Stepwise substitutions in a 66-residue minibinder against ureidoglycolate hydrolase

The target is ureidoglycolate hydrolase from Alphaproteobacteria; the sequence used may be one domain of it.
Target sequence: MARQWYTAGTRCGIQGNVVHVSFKQMRFSPESLTAEAFQPFGKVLEHSGAGRRHMIESNFSQKEEDLRQAIWVSRLPDAAQFPLVIDQLERHPHSHQAFIPLLEKPFLVVCCPDLPDGAPDLAKTRAFIADRGQGVIYRRNVWHAGLRVLAAPAEFVVVMALSDKDDDVLLDLETELLIEGGANREDERI
Starting binder sequence: MDADAIYEVFLEAYPDLRRVPSDPDDPRWRASMFRRARRIARAMGVDASDDEIDALVAGWPAYLRR

Here is the predicted structure of the unmutated complex.
């Protein structure tokens, strides 16, 4: 998958002065979400096409933790605009996190594997488009971006195992992730 | 601090911000705007307080309508 680094520059000035501003960004193109490609990060929620029931094994909590199941519905009233800048990643050390679309709108999934010290390996970021009602389970402690959709409004059932303690680890990125979108891809050349 | 100068950098650096969200008080959107505004101010050499950055974010929808 091709990745590019570039610096954004801008012009700001009074009476001919020009100010250049530079940001570090890594560029990624989304790929189709498949269970095989997503395997390092979790499970894809979709039916196999055979039989009535397709079982997807997942233990949302570890046995030794005092966690309770939590279920809610998140509403996203706006579609993401592409190219999309991601400046924060998140992970949940103690629980898997499931997103199950209620309105079957396509959505963006962005994940990073770990470096040996546990920081996200941004160079190995993967971006996926989930479509046709696919859901995802992020495995516990996987770096991922917050939910974005390609069409709105969208609604998602969210499932986690929670305690009274906060399970959100947030990381502000010094190098931003730039995600090319399908809606704007025809206007861009790589 | 010159808010209009910073807003022009917003338009250049972040094409995905050219539309205001349906709920501009959404905490996740506000937090993202705050981080980006602070990054731009720092890159421009502007020493802006958190309150000044919050004011920039609050003024963004009105700026886009101008």
């Amino acid at each position: 998958m091709a990745r590019q680094w570039y610096t954004a520059g801008t012009r700001c000035g009074i009476q001919g002065n020009v100010v250049h501003v530079s940001f570090k960004q890594m560029r990624f193109s989304p790929e189709s979400l498949t269970a095989e490609a997503f395997q390092p990060f979790g499970k894809v929620l979709e039916h196999s096409g055979a039989g009535r029931r397709h079982m997807i094994e997942s233990n949302f909590s570890q046995k030794e933790e005092d966690l309770r199941q939590a279920i809610w519905v998140s509403r996203l009233p706006d579609a993401a605009q592409f190219p999309l800048v991601i400046d924060q990643l998140e992970r949940h050390p103690h629980s898997h996190q499931a997103f199950i679309p209620l309105l079957e709108k396509p959505f963006l999934v962005v994940c990073c594997p770990d470096l040996p010290d546990g920081a996200p390996d941004l160079a190995k970021t993967r971006a996926f488009i989930a479509d046709r009602g696919q859901g995802v389970i992020y495995r516990r402690n996987v770096w991922h971006a917050g939910l974005r959709v390609l069409a709105a409004p969208a609604e998602f059932v969210v499932v986690m195992a929670l305690s009274d303690k906060d399970d959100d680890v947030l990381l502000d990125l010094e190098t931003e992730l730039l995600i090319e979108g399908g809606a704007n891809r025809e206007d861009e050349r790589i | 601090m010159d808010a209009d100068a910073i807003y022009e950098v917003f338009l250049e650096a972040y094409p995905d911000l050219r539309r205001v969200p349906s709920d501009p008080d959404d905490p996740r959107w506000r937090a993202s705007m705050f981080r980006r505004a602070r990054r731009i101010a720092r890159a421009m050499g502007v020493d802006a307080s958190d309150d000044e950055i919050d004011a920039l974010v609050a003024g963004w929808p009105a700026y886009l309508r101008r």
All structures and binding effects described here are computed estimates, not measurements, and only experiments could confirm them.

The first step is Y63F, in the binder's third helix. Following Y63F, this binder is predicted to bind the target about as tightly as the parent, which here is the starting design. Tyr63 has no lasting contact with the target, and neither does Phe63. The substitution removes one hydroxyl and keeps the aromatic ring, a small change at a place the target probably does not feel. The parent stays as it was.

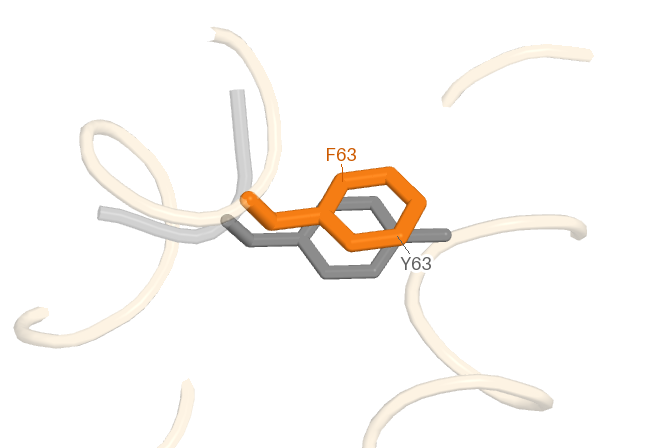
Y63F in close-up, with the old side chain gray, the new one orange and target residues blue, though none lies close enough to be drawn. Here and below, any dashes link polar atoms that lie close in one sampled model; only those that persist from model to model count as bonds in the text.

The next step pairs L11R in helix 1 with I40V in helix 2. Together, L11R and I40V in the binder are expected to raise affinity for the target. Position 11 touches nothing on the target before or after. Position 40 rests against the target's Phe23 both as Ile and as the slightly smaller Val. Elsewhere, the binder's Glu12 gains a hydrogen bond to the target's His20, Tyr14 reaches Phe23, and the side chain of Asp16 bonds to the backbone of Val85. These gains may explain the result, but the step cannot say which substitution brings them. Both are carried forward, and this design becomes the parent.

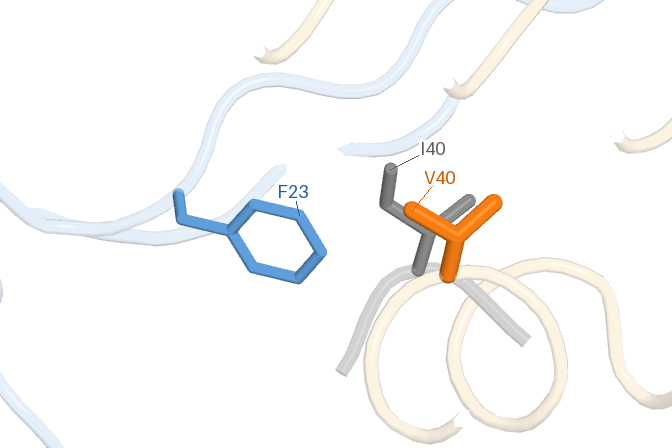
I40V, from the step that also carries L11R, beside target residue Phe23.

S22P and R36Q are made together, the first in a loop and the second in helix 2. For the S22P, R36Q variant, the predicted strength of binding shrinks greatly. In the parent, Ser22 lies against the target's Pro77 and hydrogen-bonds to Asp78 through both its backbone and its side chain. Arg36 contacts Val85 and bonds to its backbone. The variant has no reliably modelled binding pose, so its new contacts cannot be read. Pro has neither a backbone NH nor a hydroxyl to offer, which may be part of the loss, but the two substitutions are not separated. The parent is kept.

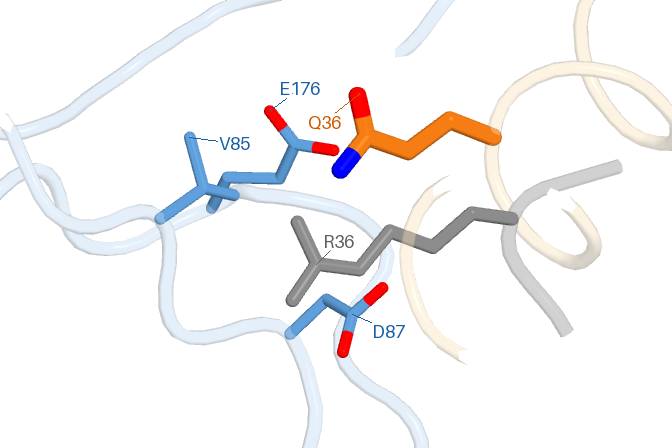
R36Q, from the step that also carries S22P, near target residues Val85, Asp87 and Glu176.

E12A in helix 1 and R19H in the following loop come next. If E12A and R19H are engineered into this binder, the target is predicted to find it a looser partner. Glu12 gives up its hydrogen bond to the target's His20, and Ala12 makes only slight contact there. His19 stays against Gln81, as Arg19 did, and adds a hydrogen bond to it. The lost polar contact at position 12 is a plausible cause, since Ala cannot replace it, but the pair is tested only together. The parent does not change.

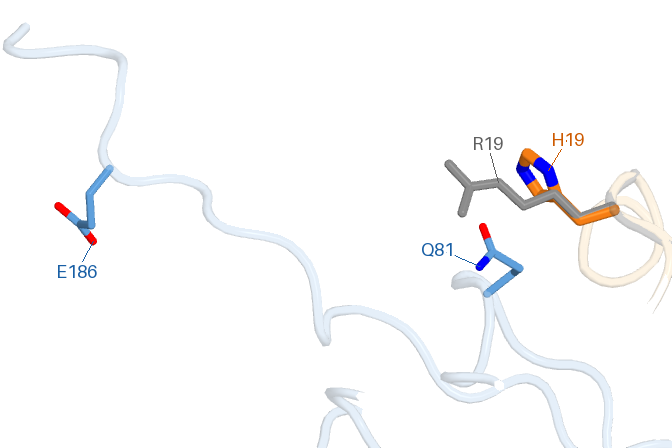
R19H, from the step that also carries E12A, near target residues Gln81 and Glu186.

Annotation // R28L, helix 2 // probably a much worse binder. Arg28 forms a salt bridge with the target's Glu90. Leu28 finds no lasting contact, and the hydrogen bond from Glu12 to His20 disappears as well. An uncharged side chain cannot pair with Glu90, and that is the likeliest reading of the drop. The parent keeps Arg28.

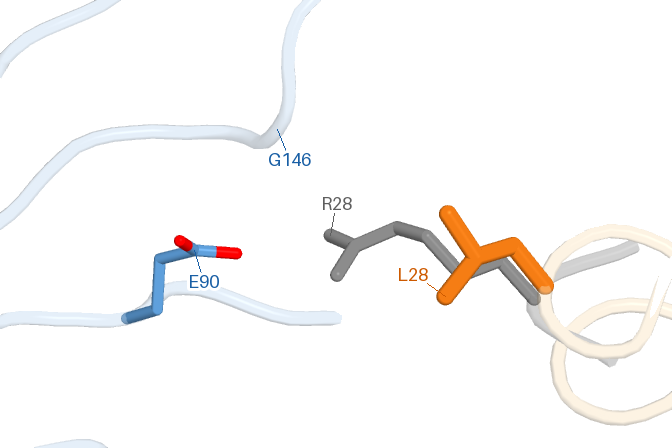
R28L near target residues Glu90 and Gly146.

The following step combines D16M in the loop after helix 1 with R36L in helix 2. Predicted binding strength for the D16M, R36L variant seems much lower than for the parent. Asp16 and Arg36 each use a side chain to hydrogen-bond to the backbone of the target's Val85, and both bonds are lost. Met16 still touches Gln81 and Val85 but no longer Leu84, while Leu36 only grazes Asp87 and Glu176. Neither hydrophobic side chain can make those polar bonds, which probably matters, though the shares of the two are unknown. Neither is kept.

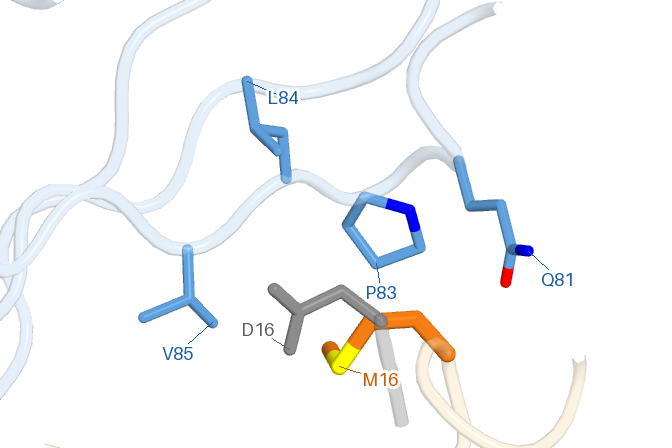
D16M, from the step that also carries R36L, near target residues Gln81, Pro83, Leu84 and Val85.

At position 39 in helix 2 the substitution is R39L. Following R39L, this binder is predicted to bind the target less tightly. Arg39 pairs with the target's Glu176 in a salt bridge, bonds to the backbone of Leu173 and lies against Phe23. Leu39 keeps only a contact with Glu176. The binder shifts on the target, and new contacts such as a salt bridge from Arg35 to Asp172 do not make up the difference. Loss of the positive charge facing Glu176 is a reasonable explanation. The parent remains in place.

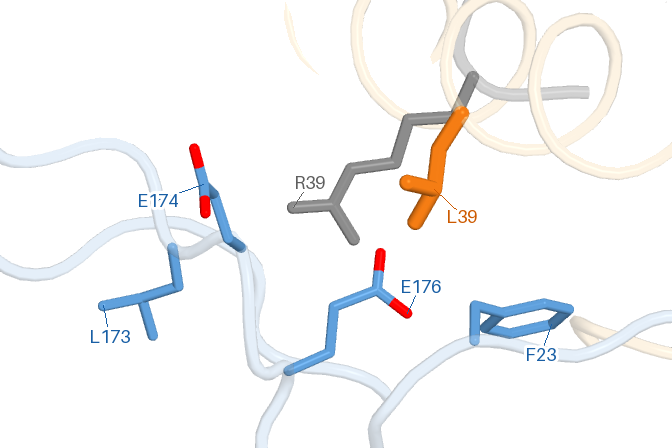
R39L near target residues Phe23, Leu173, Glu174 and Glu176.

The next substitution is A37L, also in helix 2. A37L in the binder is expected to raise affinity for the target. Neither Ala37 nor Leu37 makes a lasting contact with the target, so the contacts do not explain the gain. The larger hydrophobic side chain might act within the binder itself, but nothing here shows that. A37L joins L11R and I40V in the new parent.

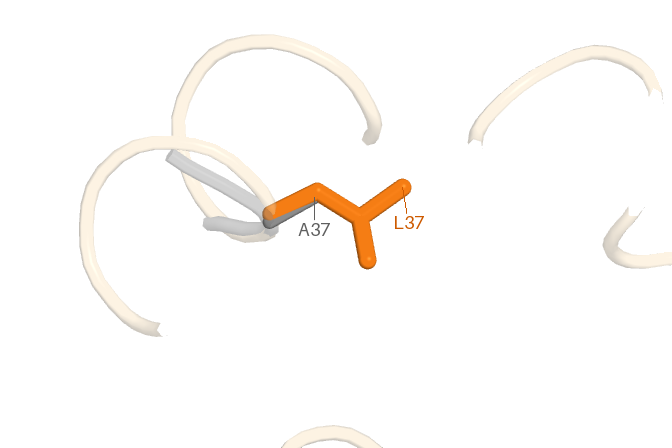
A37L, with no target residue close enough to be drawn.

Position 39 is revisited with R39M. For the R39M variant, the predicted strength of binding shrinks greatly. Met39 holds on to Phe23 but gives up the salt bridge with the target's Glu176 and the hydrogen bonds to the backbones of Leu173 and Glu174. The binder shifts again. Like Leu, Met has no charge to set against Glu176, so the same inference covers both variants. The parent keeps Arg39.

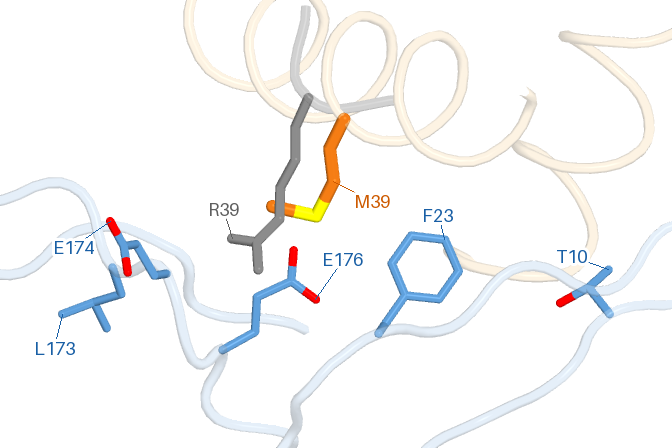
R39M near target residues Thr10, Phe23, Leu173, Glu174 and Glu176.

D16Y returns to the loop after helix 1. If D16Y is engineered into this binder, the target is predicted to find it a far looser partner. Asp16 sits against the target's Gln81, Leu84 and Val85; Tyr16 turns instead to Pro83 and Leu178. Tyr14 loses Val85 and Ser22 loses Pro77, even as Arg35 and Arg36 gain salt bridges with Asp172 and Glu176. The bulky ring probably does not fit where the small Asp did. The substitution is dropped.

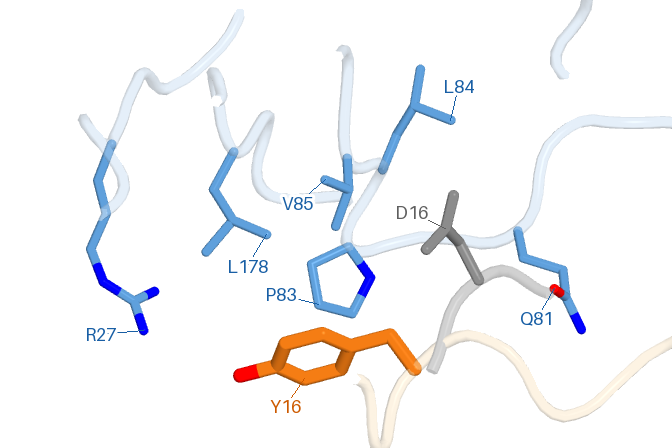
D16Y near target residues Arg27, Gln81, Pro83, Leu84, Val85 and Leu178.

Two residues away, in the same loop, the substitution is Y14D. Annotation // Y14D // probably a much worse binder. Tyr14 lies against the target's Phe23 and Val85 and both touches and hydrogen-bonds to Glu176. With Asp14 the modelling settles on no dependable pose. Asp has no aromatic ring to cover the hydrophobic residues, and its negative charge would be unwelcome near Glu176. The parent keeps Tyr14.

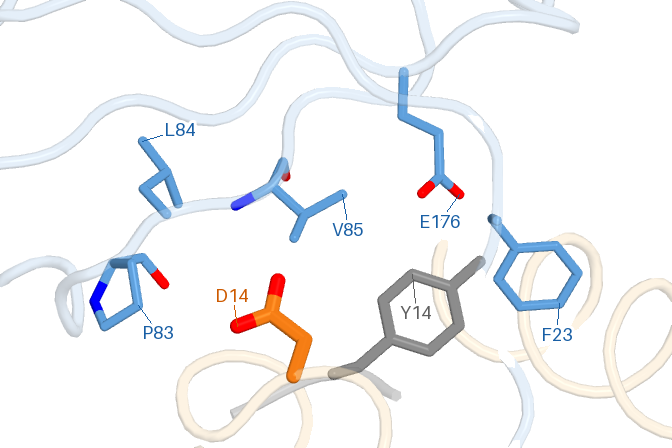
Y14D laid onto the earlier design's pose, near target residues Phe23, Pro83, Leu84, Val85 and Glu176.

A43N, in helix 2, is paired with G45F in the loop just beyond it. Predicted binding strength for the A43N, G45F variant seems much lower than for the parent. Ala43 rests on the target's Val21 and Phe23, whereas Asn43 hardly meets either. Phe45 gains contacts with Trp5, Tyr6 and Thr7, where Gly45 had none, but the binder shifts and Val9 loses Val21. A polar Asn suits this hydrophobic patch poorly, and a large Phe may force the shift; the step does not separate them. Both are left out.

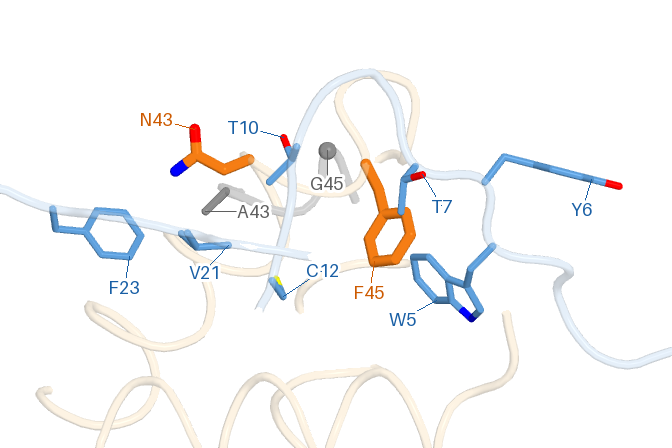
A43N and G45F near target residues Trp5, Tyr6, Thr7, Thr10, Cys12, Val21 and Phe23.

V9I in helix 1 is tried with R36Q in helix 2. Following V9I and R36Q, this binder is predicted to bind the target less tightly. Ile9 keeps Val19 and Val21 and adds Thr10 and Cys12. Gln36 keeps only a contact with Asp87, losing the salt bridge to it and the hydrogen bond to the backbone of Val85. With more contact at position 9 and less at position 36, the lost charge is the likelier cause, though this is not isolated. The parent is unchanged.

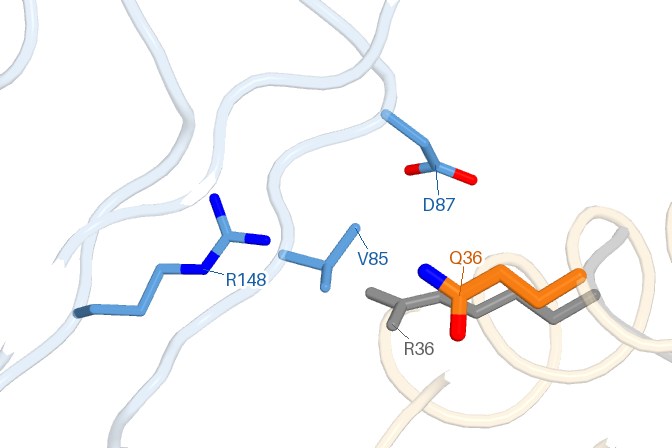
R36Q, from the step that also carries V9I, near target residues Val85, Asp87 and Arg148.

Position 9 is then changed alone, as V9F. V9F in the binder is expected to lower affinity for the target. Phe9 reaches Thr10, Arg11, Cys12 and Val21 but leaves Val19, and Glu12 gains a contact with Thr10. More neighbours do not bring tighter predicted binding here; the ring may simply be too large for the site. Val9 stays in the parent.

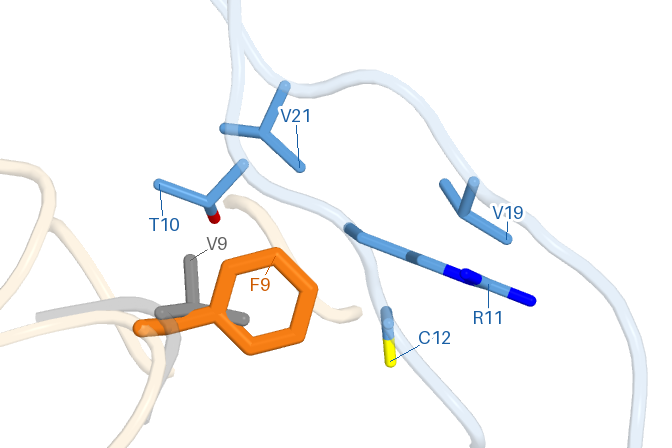
V9F near target residues Thr10, Arg11, Cys12, Val19 and Val21.

Next to it in helix 1, the substitution is F10L. For the F10L variant, the predicted strength of binding grows. Neither Phe10 nor Leu10 has a lasting contact with the target. Elsewhere Arg18 gains Gln81 and a hydrogen bond to the backbone of Phe82, and Met44 gains Val19, while Arg36 loses its packing against Val85. How a residue away from the target brings this about is not clear from the contacts. F10L is carried forward in the new parent.

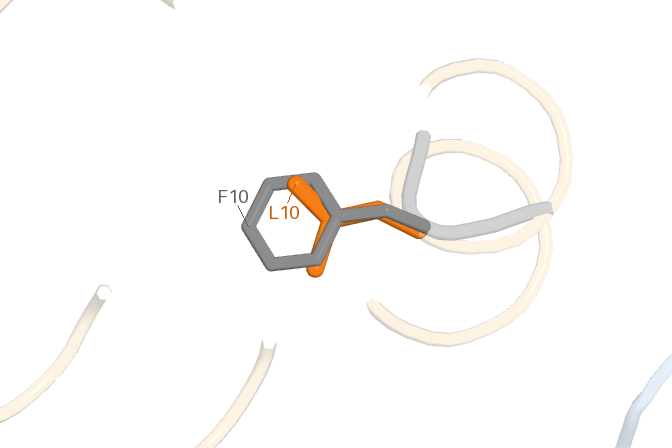
F10L, with no target residue close enough to be drawn.

D16E and R19N fall in the same loop. If D16E and R19N are engineered into this binder, the target is predicted to find it a far looser partner. Glu16 keeps the charge and the hydrogen bond to the backbone of Val85 but loses Leu84. Asn19 scarcely meets Gln81, and Arg18 loses its contacts with Gln81 and Phe82. Glu is longer than Asp, and that extra length may disturb a close fit, although R19N could contribute. The parent keeps Asp16 and Arg19.

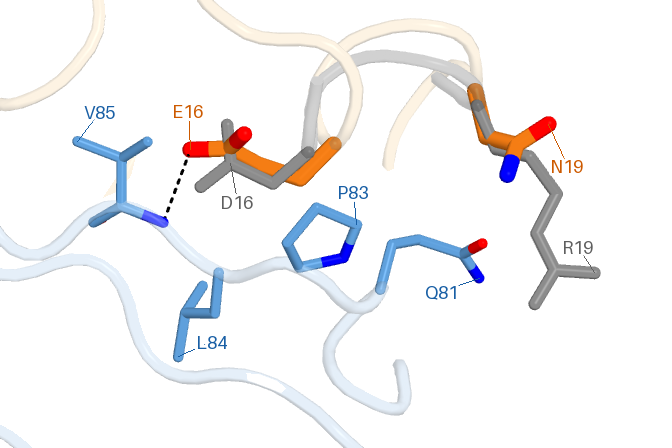
D16E and R19N near target residues Gln81, Pro83, Leu84 and Val85.

R19N appears again, now with A13L in helix 1. Annotation // A13L, R19N // probably a better binder. Ala13 touches only the target's Phe23; Leu13 covers Ala8, Gly9, Thr10, Val21 and Phe23. Asn19 exchanges packing on Gln81 for a hydrogen bond to it. Val9 and Glu12 also gain Thr10. The larger hydrophobic surface of Leu13 is a likely source of the gain, but the pair is not split. The result also shows that R19N need not be harmful in every setting, which casts more suspicion on D16E in the step before. Both substitutions enter the parent.

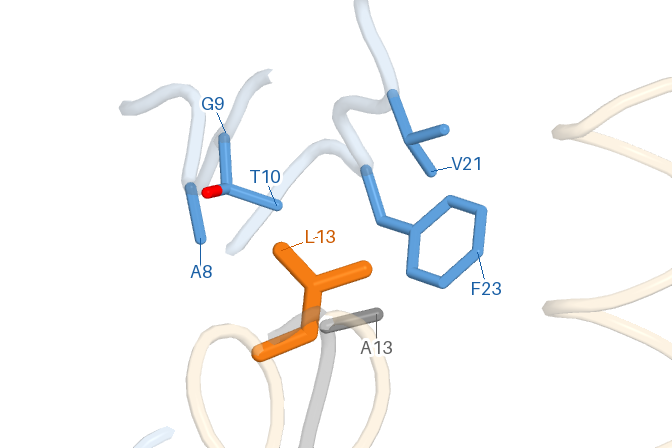
A13L, from the step that also carries R19N, near target residues Ala8, Gly9, Thr10, Val21 and Phe23.

Position 16 is changed once more, as D16K. Predicted binding strength for the D16K variant seems much lower than for the parent. Asp16 touches the target's Gln81 and Leu84 and hydrogen-bonds to the backbone of Val85; Lys16 keeps only Gln81. The binder shifts, and Val9 and Glu12 lose their contacts with Thr10. Lys is longer and reverses the charge, either of which could upset this spot. The parent stands.

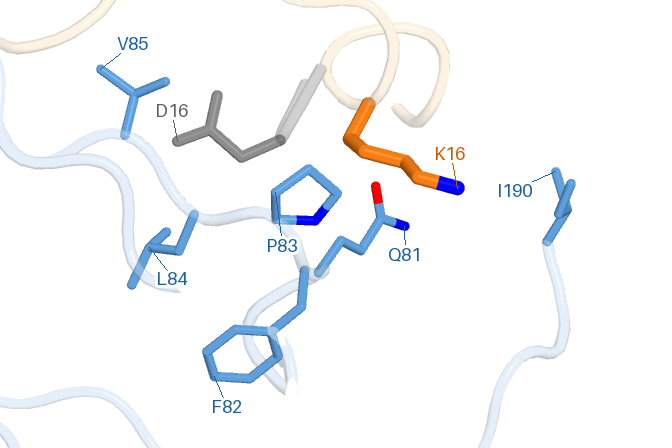
D16K near target residues Gln81, Phe82, Pro83, Leu84, Val85 and Ile190.

The best design is therefore the parent that carries F10L, L11R, A13L, R19N, A37L and I40V. It is predicted to bind much more tightly than the starting design, through a confidently modelled interface.
Final binder sequence: MDADAIYEVLRELYPDLRNVPSDPDDPRWRASMFRRLRRVARAMGVDASDDEIDALVAGWPAYLRR

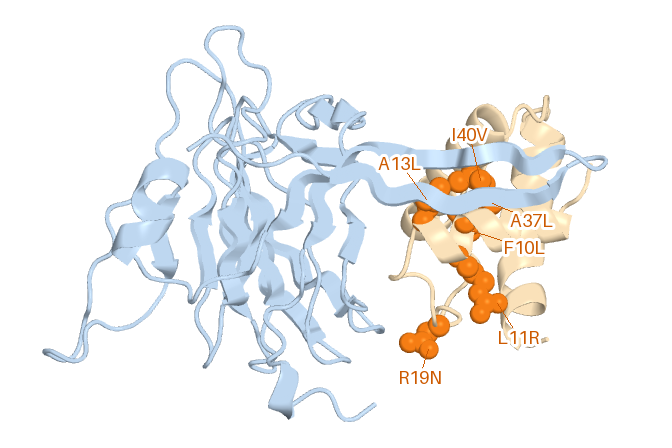
The whole final complex, with the target pale blue, the binder pale orange and the side chains that differ from the start shown as orange spheres.

What the predictions favor for this target is a hydrophobic center framed by specific polar contacts. On the binder, Val9, Leu13, Val40 and Ala43 cover the strand residues around Thr10, Val21 and Phe23. Position 9 seems to want a modest aliphatic side chain: Phe is predicted worse, while Ile was tried only alongside R36Q. Leu at 13 looks favorable, with the reservation that it arrived with R19N. Asn at 43 is best avoided, though its only test included G45F.

Tyr14 supplies an aromatic ring and a hydrogen bond to the target's Glu176, and an acid there is predicted to be very damaging. Asp16 is the most demanding position tried: Tyr and Lys alone, and Met and Glu in pairs, are all predicted much worse, so a short acidic side chain is favored. At 39, Arg should stay to face Glu176, since both Leu and Met weaken predicted binding. Arg28 is favored opposite Glu90, at least over Leu. Arg36 also appears worth keeping for Val85 and Asp87, but every test of its loss came with a second substitution. The same caution applies to Ser22 at Asp78 and to Glu12.

Positions 10, 11, 37 and 63 have no lasting contact with the target. Even so, F10L and A37L are each predicted to help, so residues away from the interface deserve testing, without a contact-based explanation being assumed. Above all, the predictions advise against trading a well-placed charge for a hydrophobic side chain, or counting new contacts as a gain when the binder has shifted to make them.